# Fitting an antibody to a winged helix-turn-helix regulator

An arginine stands midway along a helix of the target, with more arginines on one side and a cluster of glutamates on the other. This charged helix and the neighbouring strands form the binding site on a winged helix-turn-helix transcriptional regulator from the Terrabacteria group. The binder is an antibody Fv.

Target sequence: MRVSPDFHEAVELIGKRWTGAIVWALSERSHYFAELTHVVPGLSDRLLSRRLRELESEGVVERNVHAGTPPRVSYALTEKGRALRPAIRELRAWAQRWNGTHS

Starting design: VH: EVQLVESGGGLVQPGGSLRLSCAASGYTLSGGYIHWVRQAPGKGLEWVARVSLSDGSTSYNQKFKGRFTLSVDNSKNTAYLQMNSLRAEDTAVYYCARGILSWWGQGTLVTVSS VL: DIQMTQSPSSLSASVGDRVTITCRSSQSILNDAGINELHWYQQKPGKAPKLLIYTTDKLKSGVPSRFSGSGSGTDFTLTISSLQPEDFATYFCSQDYLLIYTFGQGTKVEIK

The two are predicted to dock like this:
């Protein structure tokens, strides 16, 4: 059996540093940029911005611009992004089961 | 398959009106924006406007202010571009797009001529 | 309003050539996180544009590594290191301040 290209591409997207954490945080609700920096500790503003643009380019995340002075930007999962949540949940459960020193 | 599909293009006389549609298939439009971008024959890309899928708020290229109006019908999973007082220079292929313009429809041609 | 000025408007090149296209913004497009919001698109005749590079230098998934982007301040460059037959197309740069887009005029890359 050969690894399907579709599965390989999905694993390569999800397996990027911080991507699973960002998708998980957004699966609970939309977040302003600054909120995401607090929800995912250790993630720099620069790397967060790069990951969000990558996820936007892949159709997983969308921006929303809110009027104000200054304007504020929030991020939410698309339908495509929400479809990843069960897979990320199972990966977290697997990690807790087999690597339970961090639960 | 997940797609954006434009429709409603055609031939119209100067001063006329036309409504373009951007329908999503394979997923529900929820949150974010639909953008409209046009391209006159042999010319470059020109951003027209965007509409919020969450609250219906709009932003327009000032060039089109007053003539073009965007709206969303969430029950039909469709965004609309209403174009009024059309001029020959509005002849173009009109695209809808999402994300950082990473998803595009195939475009619909609007021809404004006598 | 942020204007994007692209050059050249066209160029002729052979397969295997290194191609360089430049784009200049009329003002800073740097976001609060220190990322320039500059994107590059490829368009073939009769087709919608396709995203190649986002945020100056990041390749969209599936884009060949012969494409690269760079830039600083207000000056940006798209490079094709070894031109292939499928790369003959028109290229556009853009910026998206608060999801409001402006585009360069385009660069048509033609076979010599």
């Amino acid at each position: 059996m050969r690894v399907s290209p579709d599965f390989h591409e999905a694993v390569e997207l999800i397996g990027k540093r911080w991507t699973g954490a960002i998708v998980w945080a957004l699966s609970e609700r939309s977040h302003y940029f600054a909120e995401l920096t607090h929800v995912v500790p250790g993630l720099s503003d620069r790397l967060l911005s790069r990951r969000l643009r990558e996820l936007e380019s892949e159709g997983v995340v969308e921006r929303n611009v809110h009027a104000g002075t200054p304007p504020r930007v929030s991020y939410a999962l698309t339908e495509k992004g929400r479809a990843l949540r069960p897979a990320i949940r199972e990966l977290r459960a697997w990690a807790q089961r087999w690597n339970g020193t961090h639960s | 398959e997940v797609q954006l599909v434009e429709s409603g293009g055609g031939l119209v006389q100067p001063g006329g009106s036309l409504r373009l549609s951007c329908a999503a298939s394979g997923y529900t439009l929820s949150g974010g924006y639909i953008h409209w971008v046009r391209q006159a024959p042999g010319k470059g890309l020109e951003w027209v406007a965007r509409v919020s899928l969450s609250d219906g708020s709009t932003s327009y290229n000032q060039k089109f202010k007053g003539r073009f109006t965007l709206s969303v019908d969430n029950s039909k999973n469709t965004a609309y571009l209403q174009m009024n007082s059309l001029r020959a220079e509005d002849t173009a292929v009109y695209y809808c797009a999402r994300g950082i313009l990473s998803w595009w429809g195939q475009g619909t041609l609007v021809t404004v001529s006598s | 309003d942020i204007q994007m000025t692209q050059s050249p408007s066209s160029l002729s090149a052979s397969v295997g050539d290194r191609v360089t296209i430049t784009c200049r913004s009329s003002q800073s497009i740097l976001n609060d996180a220190g990322i320039n919001e500059l994107h590059w698109y490829q368009q073939k005749p009769g087709k919608a544009p396709k995203l190649l590079i986002y945020t100056t230098d990041k390749l969209k998934s599936g884009v060949p590594s012969r494409f690269s982007g760079s830039g600083s301040g207000t000056d940006f460059t798209l490079t094709i290191s070894s031109l292939q037959p499928e790369d003959f197309a028109t290229y556009f740069c853009s910026q998206d301040y608060l999801l409001i887009y402006t585009f360069g005029q385009g660069t048509k890359v033609e076979i010599k």

Every structure and outcome here is a computer prediction, untested by experiment. Numbering runs sequentially along each chain, without an antibody numbering scheme. Binder residues are marked heavy or light, and unmarked residues belong to the target. Each candidate is made from and compared with the template, the best design so far.

## Where CDR-L1 and CDR-L2 meet the helix

Problem: Does heavy S54T/light K60Y render the binder less effective at binding the target?

Solution: Yes, it is predicted to be far less effective. In the template, light K60 in CDR-L2 forms a salt bridge with E58, rests on S57 and hydrogen-bonds to its backbone. Heavy S54 only grazes N64. The candidate has no reliable pose. Tyrosine cannot supply lysine's charge, which makes the salt bridge a likely loss, though the threonine may also contribute.

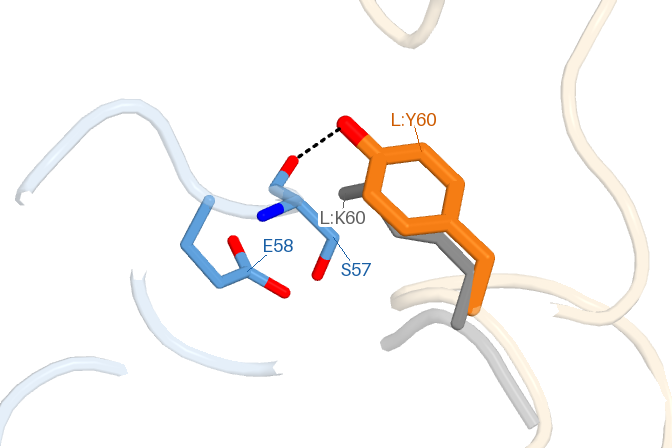
Light K60Y beside target S57 and E58, with the old side chain gray, the new one orange and the target's residues blue. Here and below, any dashes link polar atoms that lie close in one sampled model; a bond that most other predictions lack is treated as absent in the text.

Problem: True or false: heavy G32S/light I35E strengthens binding to the target.

Solution: False; predicted binding gets much weaker. Heavy G32 in CDR-H1 hydrogen-bonds to N64 through its backbone, and light I35 in CDR-L1 lies against R46 and R50. Glutamate looks a natural partner for those arginines, yet the candidate cannot be placed with confidence. Either the new charge or the loss of glycine's flexibility could be responsible.

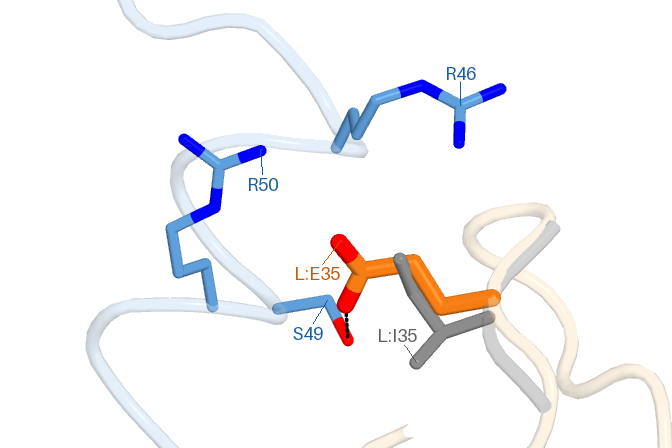
Light I35E with target R46, S49 and R50.

Problem: Will the target be bound less tightly after light K58I?

Solution: Yes, less tightly, according to the prediction. Light K58 in CDR-L2 leans on R50, bringing like charges together. Isoleucine should relieve that repulsion, but no dependable pose emerges, so the contacts leave the decline unexplained. The starting design remains the template.

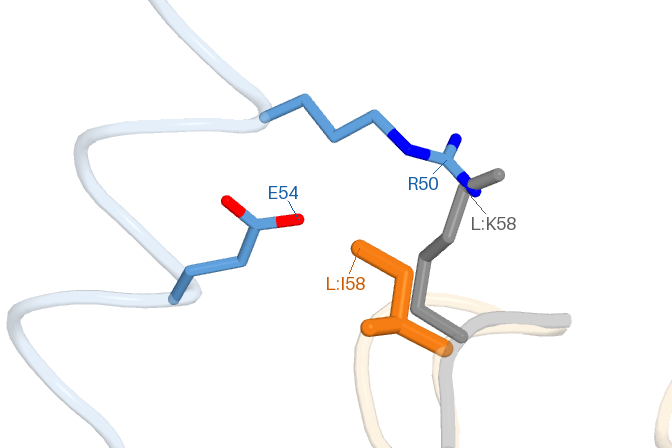
Light K58I near target R50 and E54.

## CDR-H3 against the helix

Problem: Does heavy I100M/light A33G render the binder less effective?

Solution: No, it is predicted to be more effective. Heavy I100 in CDR-H3 sits on E56 and S57. Methionine, longer and unbranched, keeps both and also reaches R53. Light A33 in CDR-L1 rests on D45, whereas glycine merely brushes F33, D45, R46 and S49. Heavy S102 loses touch with S57. Extra reach and a less crowded loop may both help, but their effects cannot be separated. Both changes enter the template.

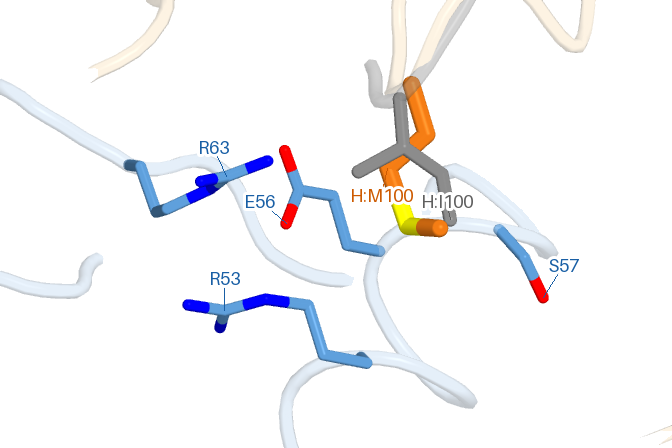
Heavy I100M among target R53, E56, S57 and R63.

Problem: True or false: heavy M100Y strengthens binding.

Solution: False; modelled binding is far weaker. Tyrosine retains only E56, giving up R53 and S57, and the salt bridge from light K60 to E58 disappears too. A rigid ring probably cannot follow the helix surface as methionine does. With isoleucine also workable here, the position seems to suit an aliphatic side chain.

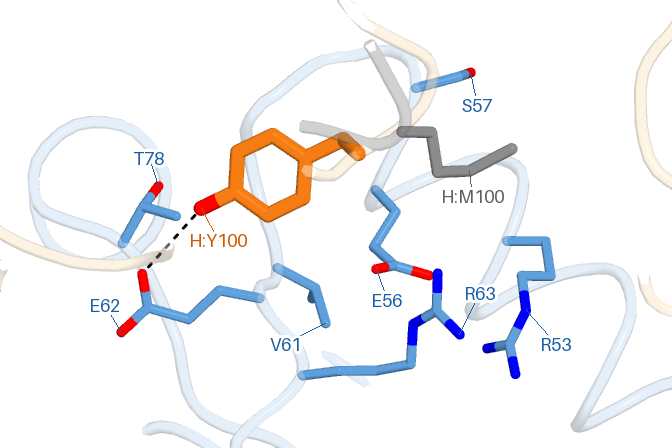
Heavy M100Y with target R53, E56, S57 and nearby residues.

## CDR-L1 and CDR-L3 between helix and strands

Problem: Will the target be bound less tightly after light N31D/G33P?

Solution: Yes, much less tightly in the model. Light N31 hydrogen-bonds to S49, and aspartate trades this for a salt bridge with R53. Proline at light 33 presses on F33 and S49, which glycine hardly touches. These look like gains, so the contacts alone do not explain the result. Proline may constrain the loop, or the lost hydrogen bond may matter more than its replacement.

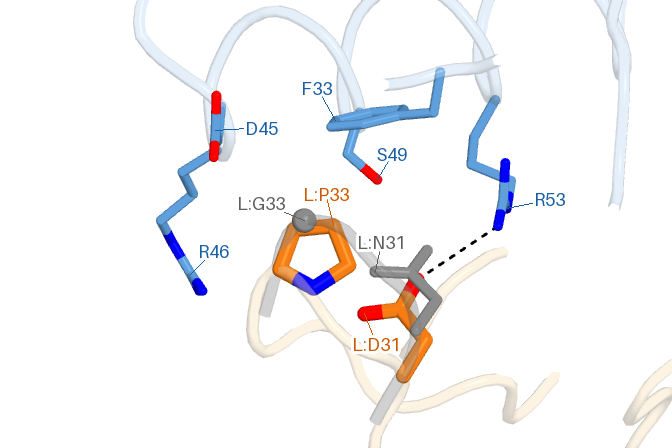
Light N31D/G33P facing target F33, D45, R46, S49 and R53.

Problem: Does light I35D/L99D render the binder less effective?

Solution: Yes, the prediction makes it far less effective. Light I35 covers R46, S49 and R50, while light L99 in CDR-L3 lies on R63 and V65. With aspartates at both, the pose is unresolved. Burying a carboxylate against valine is costly, and this is another setback involving an acid at light 35, but neither change is tested alone.

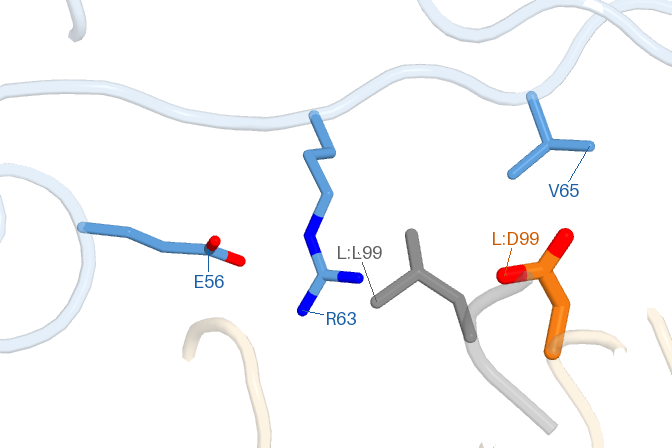
Light L99D, laid onto the template's pose, near target E56, R63 and V65.

Problem: True or false: light D32R/G33R strengthens binding.

Solution: False; binding is expected to weaken greatly. Light D32 rests against F33, and light G33 skims the surface beside it. No trustworthy pose is found for the arginine pair. Long, positive side chains plausibly crowd this spot and repel the arginines of the target helix.

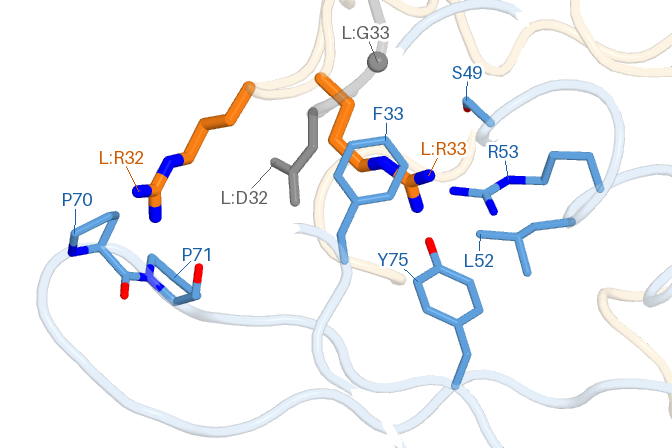
Light D32R/G33R, laid onto the template's pose, with target F33, S49, R53 and P71 among the surrounding residues.

Problem: Will the target be bound less tightly after light D96Y?

Solution: Yes, far less tightly, as computed. Light D96 in CDR-L3 forms a salt bridge with R63, and the tyrosine candidate has no settled placement. This lone change points clearly to the value of the aspartate, although both lost charge and added bulk could account for the drop.

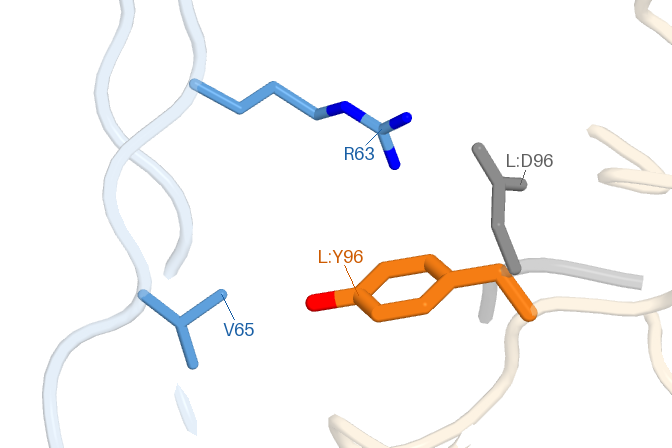
Light D96Y, laid onto the template's pose, beside target R63 and V65.

Problem: Does light E37D render the binder less effective?

Solution: No, it is modelled as more effective. Light E37 in CDR-L1 forms salt bridges with R53 and R63. Aspartate keeps the bridge to R53 and also nestles against that residue, while letting go of R63. The shorter acid may fit more snugly, with less flexibility to lose on binding. This change earns the credit alone and joins the template.

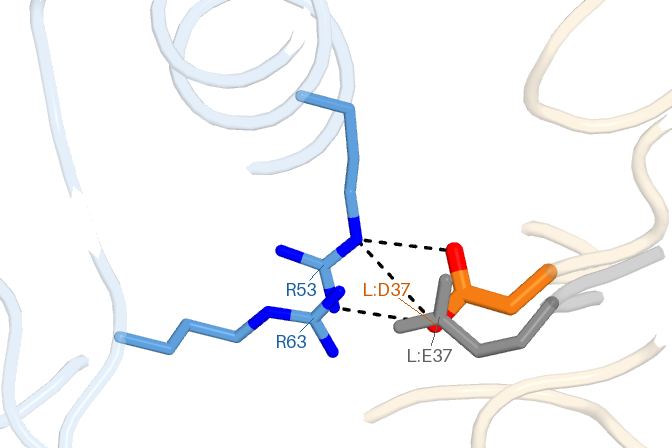
Light E37D with target R53 and R63.

Problem: True or false: light G34Y/L99I strengthens binding.

Solution: False; predicted binding falls sharply. Light G34 hydrogen-bonds to R46 through its backbone. Tyrosine instead lies on D45 and R46 and hydrogen-bonds to D45. Isoleucine at light 99 keeps leucine's contacts with R63 and V65 and adds N64.

Elsewhere, light D32 leaves F33 for a hydrogen bond to S49 and a salt bridge with R53, light N31 loses S49, and heavy Y27 loses E79. The reshuffling suggests that tyrosine disturbs CDR-L1, though the isoleucine cannot be cleared.

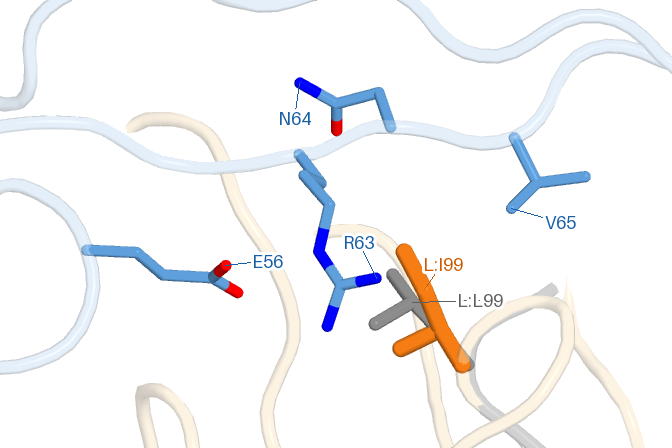
Light L99I with target E56, R63, N64 and V65.

## The helix face and its flanking surfaces

Problem: Will the target be bound less tightly after light I35N/K58I?

Solution: No, it is predicted to be bound more tightly. Light I35 lies on R46 and R50, and asparagine exchanges that packing for a hydrogen bond to S49. Isoleucine at light 58 rests on R50 and E54 without lysine's repulsion. Light D37 gains a salt bridge to R63, and light Y54 a hydrogen bond to S57. Light K60 stops leaning on S57 but keeps its polar links.

Light K58I fares worse alone on the starting design, so its effect may depend on the asparagine or on the changes adopted since. Both changes are carried forward.

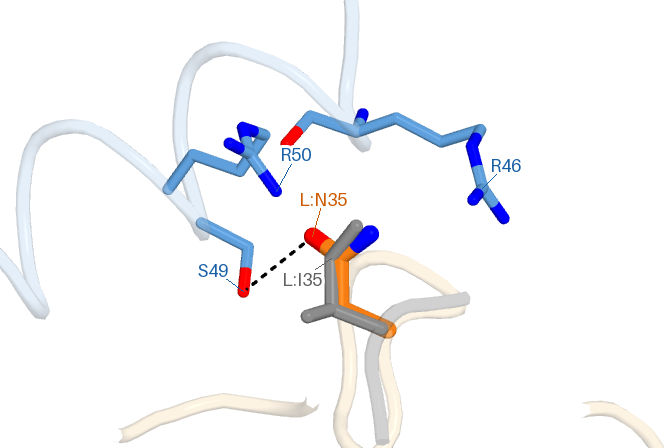
Light I35N beside target R46, S49 and R50.

Problem: Does heavy G99R/light L99N render the binder less effective?

Solution: Yes, it is expected to be less effective. Heavy G99 in CDR-H3 has no lasting target contact. Arginine reaches S57 and G59 but brings its charge close to K80. Asparagine at light 99 still touches V65, replacing leucine's packing on R63 with a hydrogen bond to that residue's backbone.

Heavy S30, Y33 and S54 gain hydrogen bonds to E79, N64 and E62, respectively. However, heavy T28 loses its bond to E79, heavy Y33 its bond to the V65 backbone, and heavy W103 its contact with E58. Repulsion and reduced nonpolar packing may outweigh the gains.

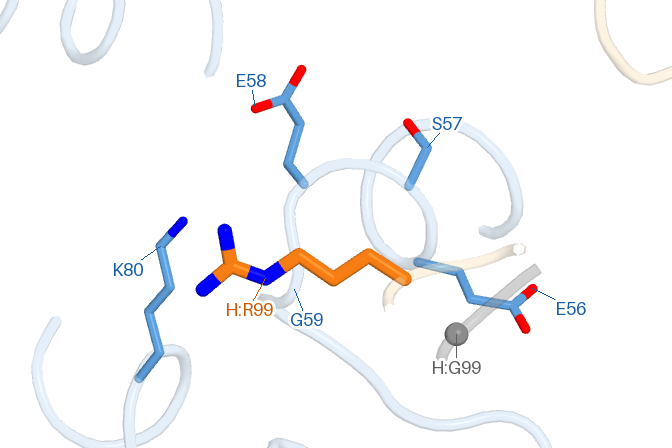
Heavy G99R near target E56, S57, E58, G59 and K80.

Problem: True or false: light G33W/D37W strengthens binding.

Solution: False; computed binding is much weaker. Light G33 makes only glancing contact, while light D37 bridges R53 and R63. The candidate yields no credible pose. Tryptophan removes the charge at light 37 and probably overfills the space at light 33, and either could be enough.

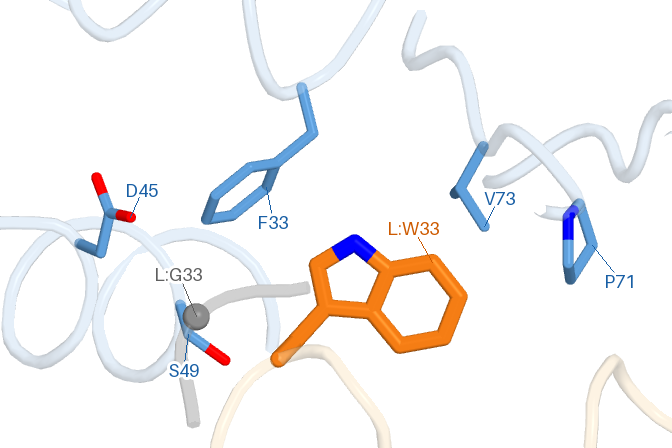
Light G33W with target F33, D45, S49, P71 and V73.

Problem: Will the target be bound less tightly after heavy Y33P/S57I?

Solution: No, about equally tightly in the prediction. Heavy Y33 in CDR-H1 rests on N64 and hydrogen-bonds to the V65 backbone, whereas proline contacts E62. Neither serine nor isoleucine at heavy 57 in CDR-H2 touches the target consistently.

The pose shifts. Heavy S52 gains a hydrogen bond to E62, and light D96 bridges to R53 while coming close to the like-charged E56. The backbone bonds from heavy T28 to E79 and heavy G32 to E62 are lost, as is the packing of light D37 on R53. Gains and losses apparently balance, and the template stands.

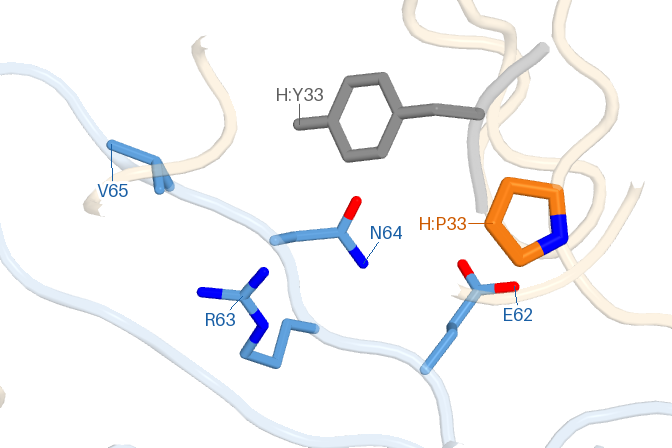
Heavy Y33P along target E62, R63, N64 and V65.

## The whole interface

The best design carries heavy I100M and light A33G/I35N/E37D/K58I. It is predicted to bind far better than the starting design, with a confidently modelled interface.

Final design: VH: EVQLVESGGGLVQPGGSLRLSCAASGYTLSGGYIHWVRQAPGKGLEWVARVSLSDGSTSYNQKFKGRFTLSVDNSKNTAYLQMNSLRAEDTAVYYCARGMLSWWGQGTLVTVSS VL: DIQMTQSPSSLSASVGDRVTITCRSSQSILNDGGNNDLHWYQQKPGKAPKLLIYTTDILKSGVPSRFSGSGSGTDFTLTISSLQPEDFATYFCSQDYLLIYTFGQGTKVEIK

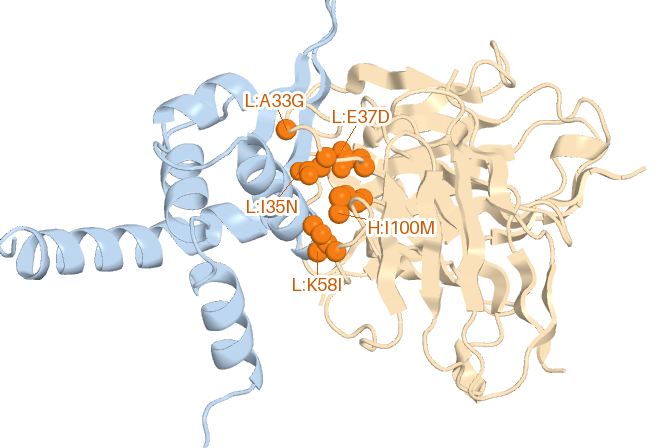
The final complex, with the target pale blue, the binder pale orange and side chains that differ from the start as orange spheres.

What does this target want? At the centre, the predictions favor short acids facing R53 and R63: light D37 pairs with both, and light D96 with R63. Beside them, the flexible, nonpolar heavy M100 spans R53, E56 and S57. Each of these positions is supported by a change made alone.

Further preferences rest on modelled contacts and combined changes. CDR-L1 does best with glycines at light 33 and 34 and neutral asparagines at light 31 and 35, which hydrogen-bond to S49. R50 pairs with light D57 and, in this setting, accepts the nonpolar light I58. Light Y54 lies along the helix, light K60 supplies a positive partner for E58, and light L99 covers R63 and V65. At the edge, heavy T28 and G32 offer backbone hydrogen bonds, while heavy Y33 appears replaceable.

The predictions disfavor aromatic rings at heavy 100 and light 96. Less certainly, they disfavor bulky or rigid residues at light 33 and 34, acids at light 35, replacements for light L99, and new arginines near the target's positive residues. Opposite charge alone is a poor guide on this surface, where side-chain length and loop shape seem to matter as well.